Substitutions in a minibinder against a bacterial RidA family protein

The target is a bacterial RidA family protein, possibly a single domain of it: MARRSIDIEGFEHSNPIPAATRVGPLVMSSITPPFNPGGRSVPDTLEEQIDNLFTHVGKMLEAAGASWDHMAKMTFYVTDPVASRNALNGPWERFFPDPQSRPARHNLQVPDTGGKVLISCTFVAYVED

The starting design is an 80-residue minibinder: GKEERVEELLEALDDEEKAAELVEELYEDTDGDLDSLKDFLREAFKELLEEADDYTDEEVDELVDDIVDDFKSWLYMMNQ

All structures and outcomes here are computed, and none rests on a measurement.

Round 1 makes the substitution E16D in the binder's second helix, where Glu16 rests against target Gly39 and hydrogen bonds to Ser41. The change is predicted to boost binding, and the variant becomes the parent, the design on which further substitutions are built. Asp16 keeps both contacts, packs against Ser41 and adds hydrogen bonds to the target backbone at Arg40 and Ser41, although binder Met77 loses touch with target Ser120. The shorter side chain probably places its carboxylate better for the backbone amides of this loop.

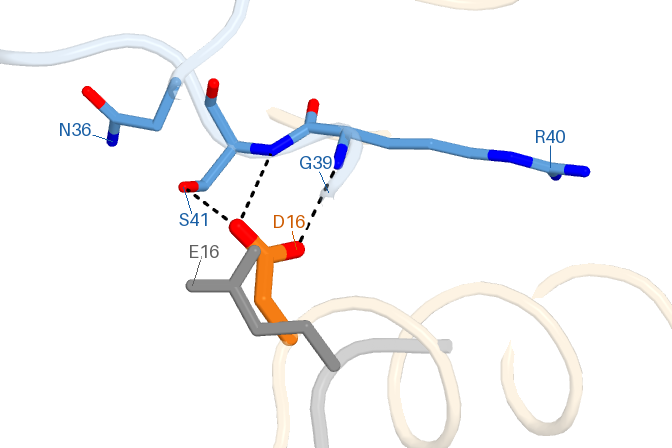
E16D, with the old side chain in gray, the new one in orange, and target Asn36, Gly39, Arg40 and Ser41 in blue. Here and below, any dashes link polar atoms that lie close in one sampled model; the description keeps to bonds found in a majority of the models.

Round 2 tries S73E in the fourth helix, where binder Ser73 hydrogen bonds to the backbone of target Lys116. Computed binding goes down sharply, so serine stays. The variant cannot be placed reliably on the target, leaving its contacts unknown. A long, charged side chain may not fit where a small hydroxyl approaches the target's main chain.

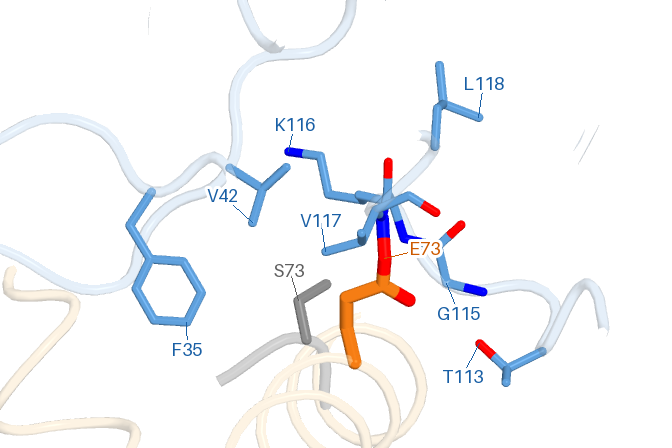
S73E near target Phe35, Val42, Lys116 and Val117.

In round 3, Y76D replaces a fourth-helix tyrosine that lies against target Thr113. The predicted effect is negative, and the parent is kept. Asp76 hydrogen bonds to the same threonine, but that bond apparently does not repay the loss of aromatic packing and the cost of drawing a carboxylate out of water.

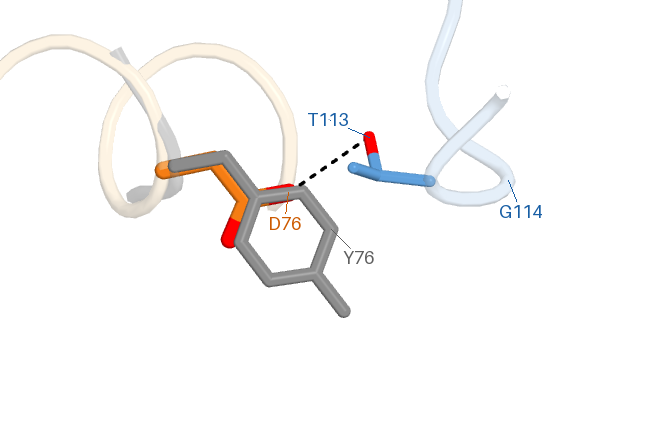
Y76D beside target Thr113 and Gly114.

Round 4 tests K72I, one turn back along the helix, where binder Lys72 only grazes target Gly115. This is predicted to diminish binding greatly and is dropped. No dependable arrangement of the complex emerges. So light a contact does not explain the loss, though the position may need a polar or flexible side chain.

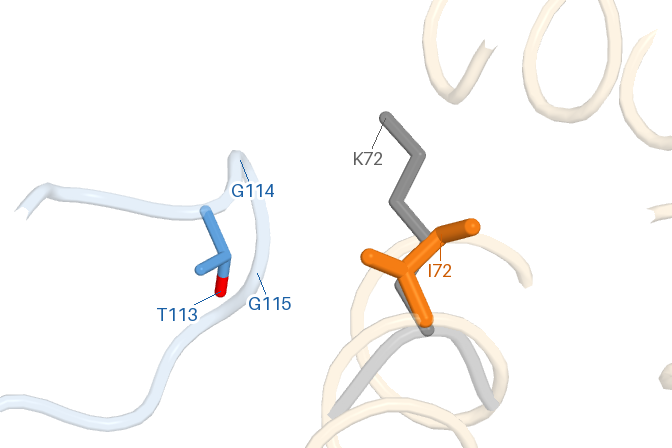
K72I beside target Thr113, Gly114 and Gly115.

Round 5 combines E24Q and D70E. Binder Glu24, in the second helix, forms a salt bridge with target Arg40. Binder Asp70, in the fourth, lies against target Ser41 and Lys116, hydrogen bonds to the Val42 backbone and pairs with the charge of Lys116. The predicted effect is strongly negative, and neither substitution is kept.

Gln24 has no stable partner on the target. Glu70 retains the hydrogen bond and salt bridge but no longer packs against Lys116, which also loses its salt bridge to binder Asp66. Either the missing charge at 24 or the extra length at 70 could be responsible.

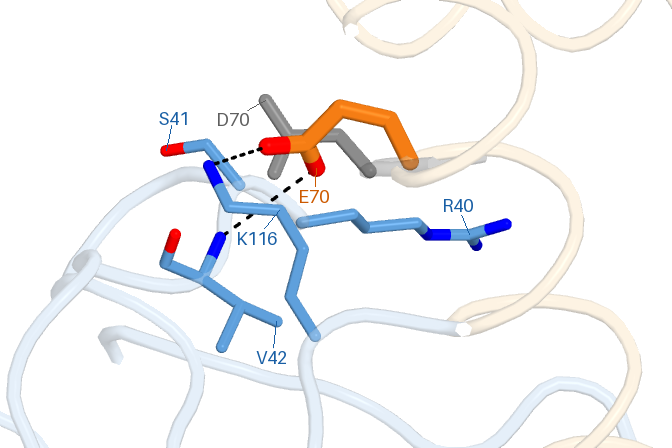
D70E among target Arg40, Ser41, Val42 and Lys116.

Round 6 introduces E17L in the second helix, where binder Glu17 brushes target Gly38 and Gly39. Computed binding goes up, and Leu17 joins the parent. The leucine settles against target Arg40. Arginine has a hydrocarbon stem beneath its charged tip, and a nonpolar neighbor probably makes better use of that surface than the glutamate does.

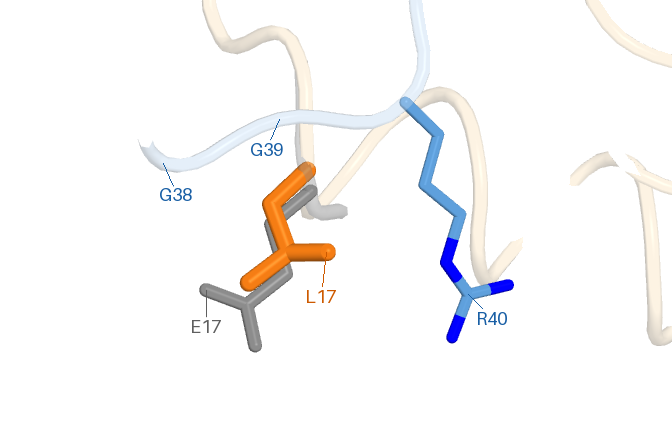
E17L beside target Gly38, Gly39 and Arg40.

Round 7 pairs A20G with D69K. Binder Ala20, in the second helix, touches target Arg40, while binder Asp69, in the fourth, touches target Lys116. Together the substitutions are predicted to boost binding, and both are carried forward. Gly20 makes only faint contact with Arg40, and Lys69 still lies against Lys116, now with a like charge. These contacts offer no clear explanation, and the gain cannot be assigned to either change alone.

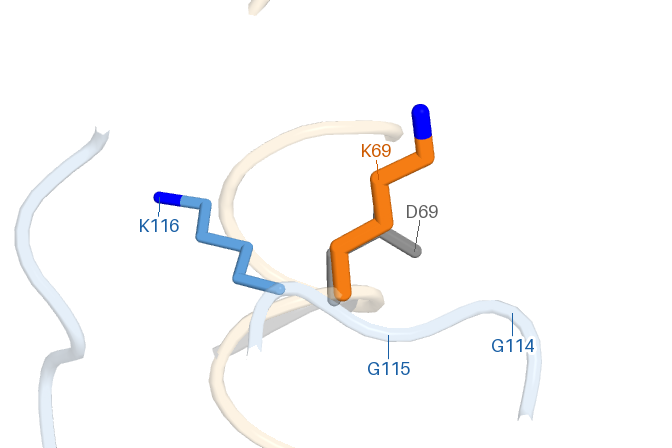
D69K beside target Gly114, Gly115 and Lys116.

In round 8 the substitution is E21P, at a second-helix glutamate that just reaches target Arg40. Computed binding falls steeply, and the parent stands. Pro21 does pack against the arginine, but proline lacks the amide hydrogen that helical hydrogen bonding requires. It may therefore distort the helix that presents binder Asp16, Leu17 and Glu24.

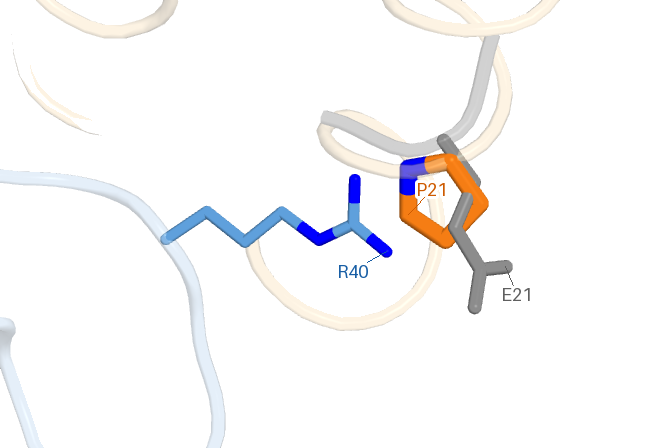
E21P next to target Arg40.

Round 9 makes W74L in the fourth helix, where binder Trp74 contacts target Phe35 and Arg40. The predicted effect is large and negative, so tryptophan is retained. Leu74 touches the same residues, but neighboring contacts shift: binder Met78 leaves target Phe11, Glu12 and His13 and packs against Ser14. The broad indole ring likely covers the phenylalanine and arginine more fully and helps seat the end of the helix.

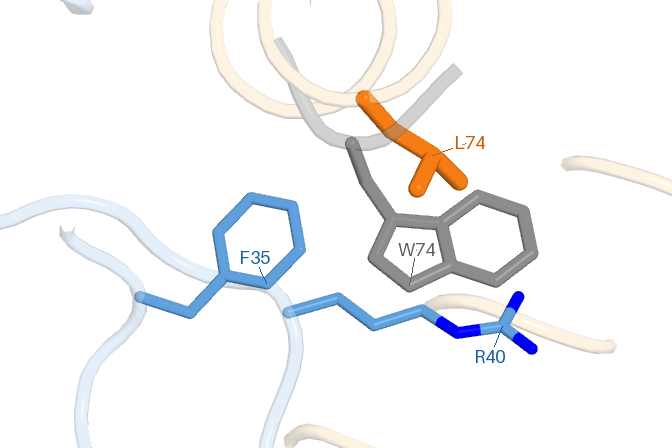
W74L with target Phe35 and Arg40.

Round 10 brings M77Y and N79K to the end of the fourth helix. Binder Met77 sits on a nonpolar patch of target Ile31, Pro33, Phe35 and Val117. Binder Asn79 hydrogen bonds to target Ser14 and has a backbone hydrogen bond to Asn15. The predicted effect is positive, making this pair part of the parent.

Tyr77 covers the same patch, extends to target Ser120 and adds a backbone hydrogen bond to His13, while binder Ser73 gains contact with Phe35. Lys79 keeps only the Ser14 bond, and binder Gln80 comes away from target Ile31. Fuller coverage by the ring is a plausible reason, but the two substitutions are not tested separately.

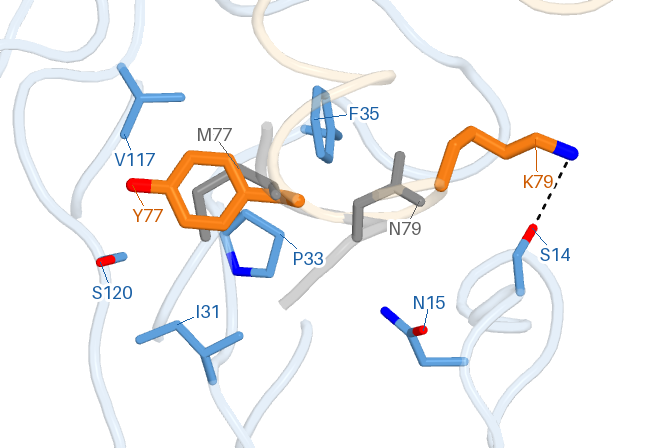
M77Y and N79K with target Ser14, Asn15, Ile31, Pro33, Phe35, Val117 and Ser120.

Round 11 joins L17Y and E21D around target Arg40, which binder Leu17 packs against and Glu21 touches lightly. The pair is predicted to diminish binding and is set aside. Tyr17 spreads over target Gly38, Gly39 and Arg40 and hydrogen bonds to the arginine, with which Asp21 forms a salt bridge. The richer contacts do not account for the result. One possible cost is that aspartate favors a helix less than glutamate does.

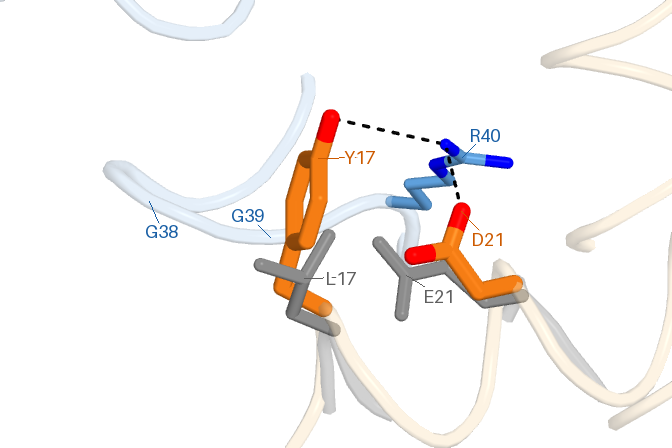
L17Y and E21D beside target Gly38, Gly39 and Arg40.

Round 12 tests Y77L at the binder tyrosine that spans target Ile31, Pro33, Phe35, Val117 and Ser120. Computed binding goes down by a wide margin, and Tyr77 remains. Leu77 reaches only Pro33 and Val117, and the backbone hydrogen bond to target His13 disappears. Being nonpolar seems insufficient here, since both methionine and tyrosine extend across the patch and the shorter, branched leucine does not.

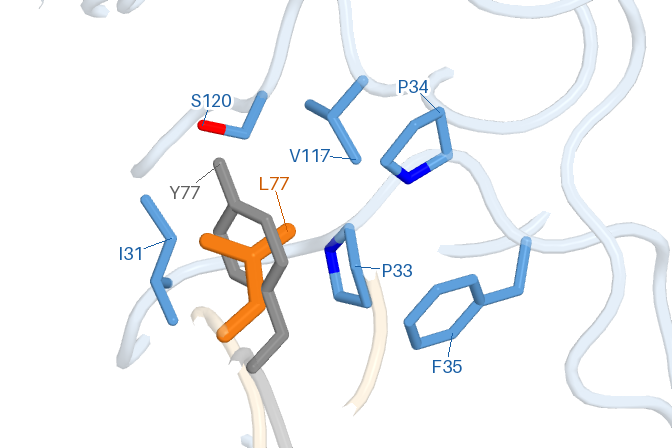
Y77L against target Ile31, Pro33, Phe35, Val117 and Ser120.

Round 13 applies E21N to the binder glutamate at the fringe of target Arg40. Its predicted effect is negative, leaving the parent unchanged. Asn21 gains a hydrogen bond to the arginine, so lost contact is not the evident cause. Proline, aspartate and asparagine all engage Arg40 more than glutamate does, yet all are poorer helix formers, which suggests that helix stability matters more at this position.

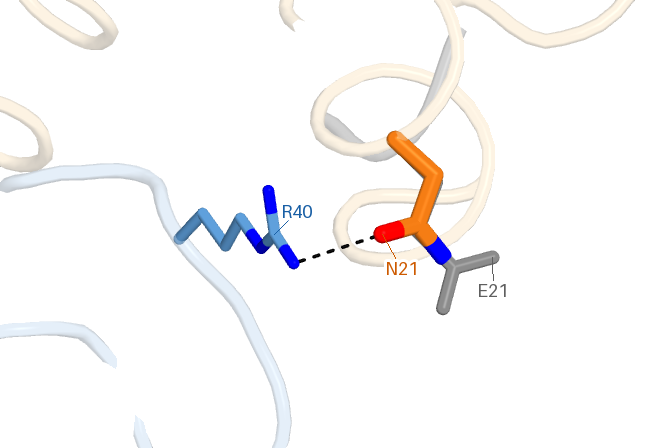
E21N next to target Arg40.

Round 14 makes D70L. Binder Asp70 packs against target Ser41 and Lys116, with a hydrogen bond to the Val42 backbone and a salt bridge to Lys116. The substitution is predicted to diminish binding severely and is not adopted. The variant's position on the target is too uncertain to interpret, but leucine can make neither polar interaction, which is the likely problem.

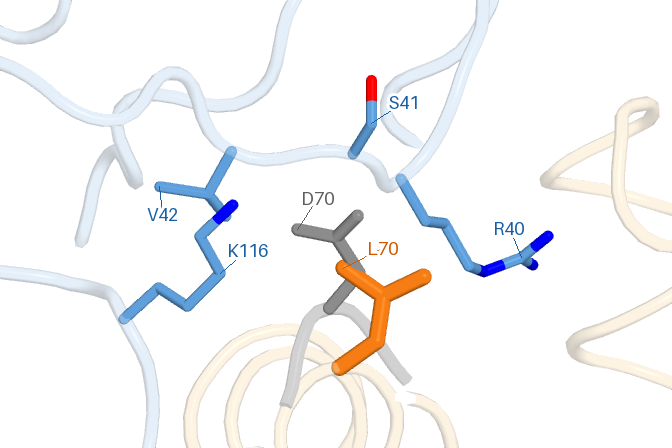
D70L among target Arg40, Ser41, Val42 and Lys116.

Round 15 tries D70M on the same aspartate, the link between target Val42 and Lys116. Computed binding goes down, though less than with leucine, and Asp70 stays. Met70 preserves the packing against target Ser41 and Lys116 without the hydrogen bond or salt bridge. Its flexible chain may fit the site more easily than leucine while still failing to replace the carboxylate.

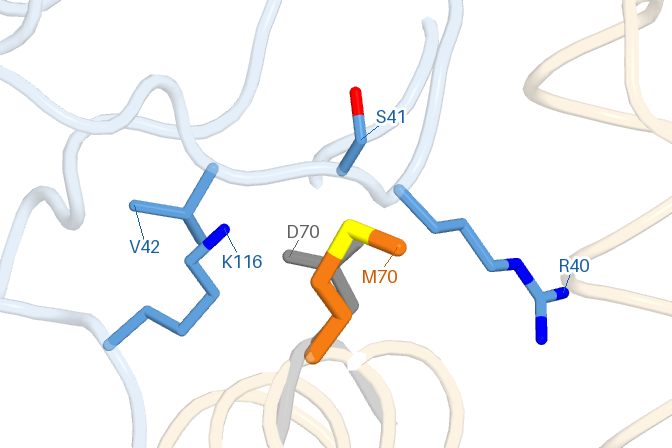
D70M among target Arg40, Ser41, Val42 and Lys116.

Round 16 combines L17Q and S73I. Binder Leu17 leans on target Arg40, and binder Ser73 touches target Phe35 and hydrogen bonds to the Lys116 backbone. The predicted effect is heavily negative, and both are discarded.

Gln17 only skims the target. Ile73 contacts target Phe35, Val42, Gly114, Lys116 and Val117 but lacks the hydrogen bond, and Lys116 loses its salt bridge with binder Asp66 and its packing with Asp70. The bulkier residue may push that loop aside, although the loss of Leu17 could also contribute.

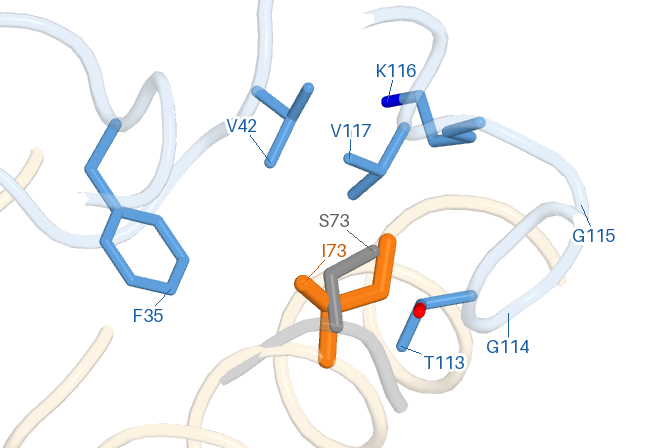
S73I surrounded by target Phe35, Val42, Gly114, Lys116 and Val117.

Round 17 changes adjacent binder residues with S73M and W74V. Both touch target Phe35 in the parent, with the serine also bonding to the Lys116 backbone and the tryptophan lying against Arg40. Computed binding drops far below that of the parent, which is retained. No trustworthy model of the complex results. Enlarging position 73 and shrinking 74 each echo earlier losses, but their shares here are unknown.

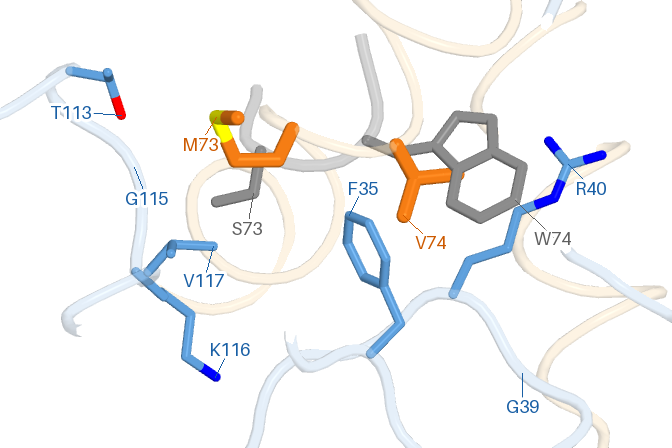
S73M and W74V laid onto the parent's pose, near target Phe35, Arg40, Lys116 and Val117.

Round 18 makes D16G, at the binder aspartate that touches target Gly39 and hydrogen bonds to Ser41 and the backbone of Arg40 and Ser41. This is predicted to diminish binding greatly, so Asp16 is kept. Gly16 has only glancing contact with the loop. Binder Leu17 also leaves Arg40, and binder Tyr77 and Met78 leave target Phe35, suggesting that the aspartate helps position both helices.

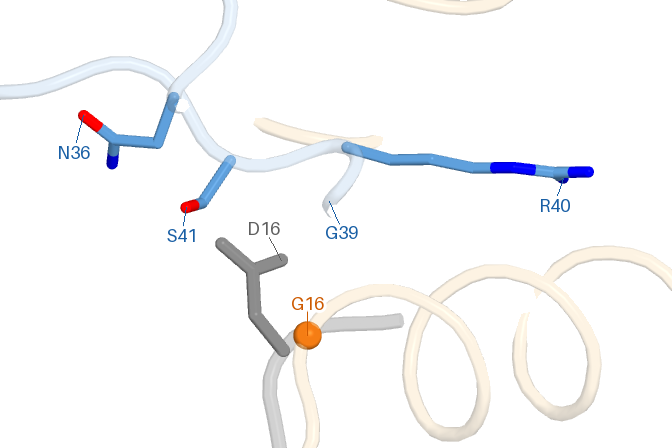
D16G beside target Asn36, Gly39, Arg40 and Ser41.

The best design is the parent established in round 10, carrying E16D, E17L, A20G, D69K, M77Y and N79K. Its predicted binding is far better than that of the starting design, and its interface is modelled with confidence.

Its sequence is: GKEERVEELLEALDDDLKAGELVEELYEDTDGDLDSLKDFLREAFKELLEEADDYTDEEVDELVDDIVKDFKSWLYYMKQ

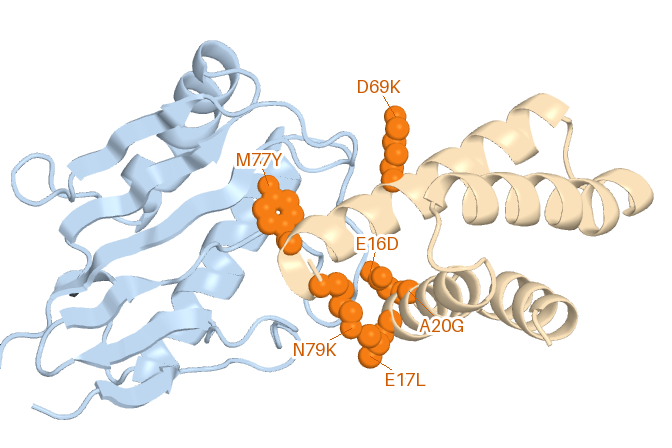
The whole final complex, with the target in pale blue, the binder in pale orange and the side chains that differ from the start as orange spheres.

On this site, made mostly of target loops, the predictions favor short polar side chains that reach the backbone: binder Asp16 at target Arg40 and Ser41, binder Asp70 at target Val42 with a salt bridge to Lys116, and binder Ser73 at Lys116. They also favor large aromatics on the fourth helix, with Trp74 against target Phe35 and Arg40, Tyr76 against target Thr113, and Tyr77 across the target patch of Ile31, Pro33, Phe35 and Val117.

Around target Arg40, the favored binder has a nonpolar Leu17, a helix-friendly Glu21 and, less certainly, an acidic Glu24. Binder Lys72 is worth keeping despite its light contact, while Gly20, Lys69 and Lys79 have support only as parts of pairs. The predictions argue against bulk at 73, smaller residues at 74, leucine at 77, nonpolar residues at 70, glycine at 16 and poor helix formers at 21, even where a substitution adds contacts.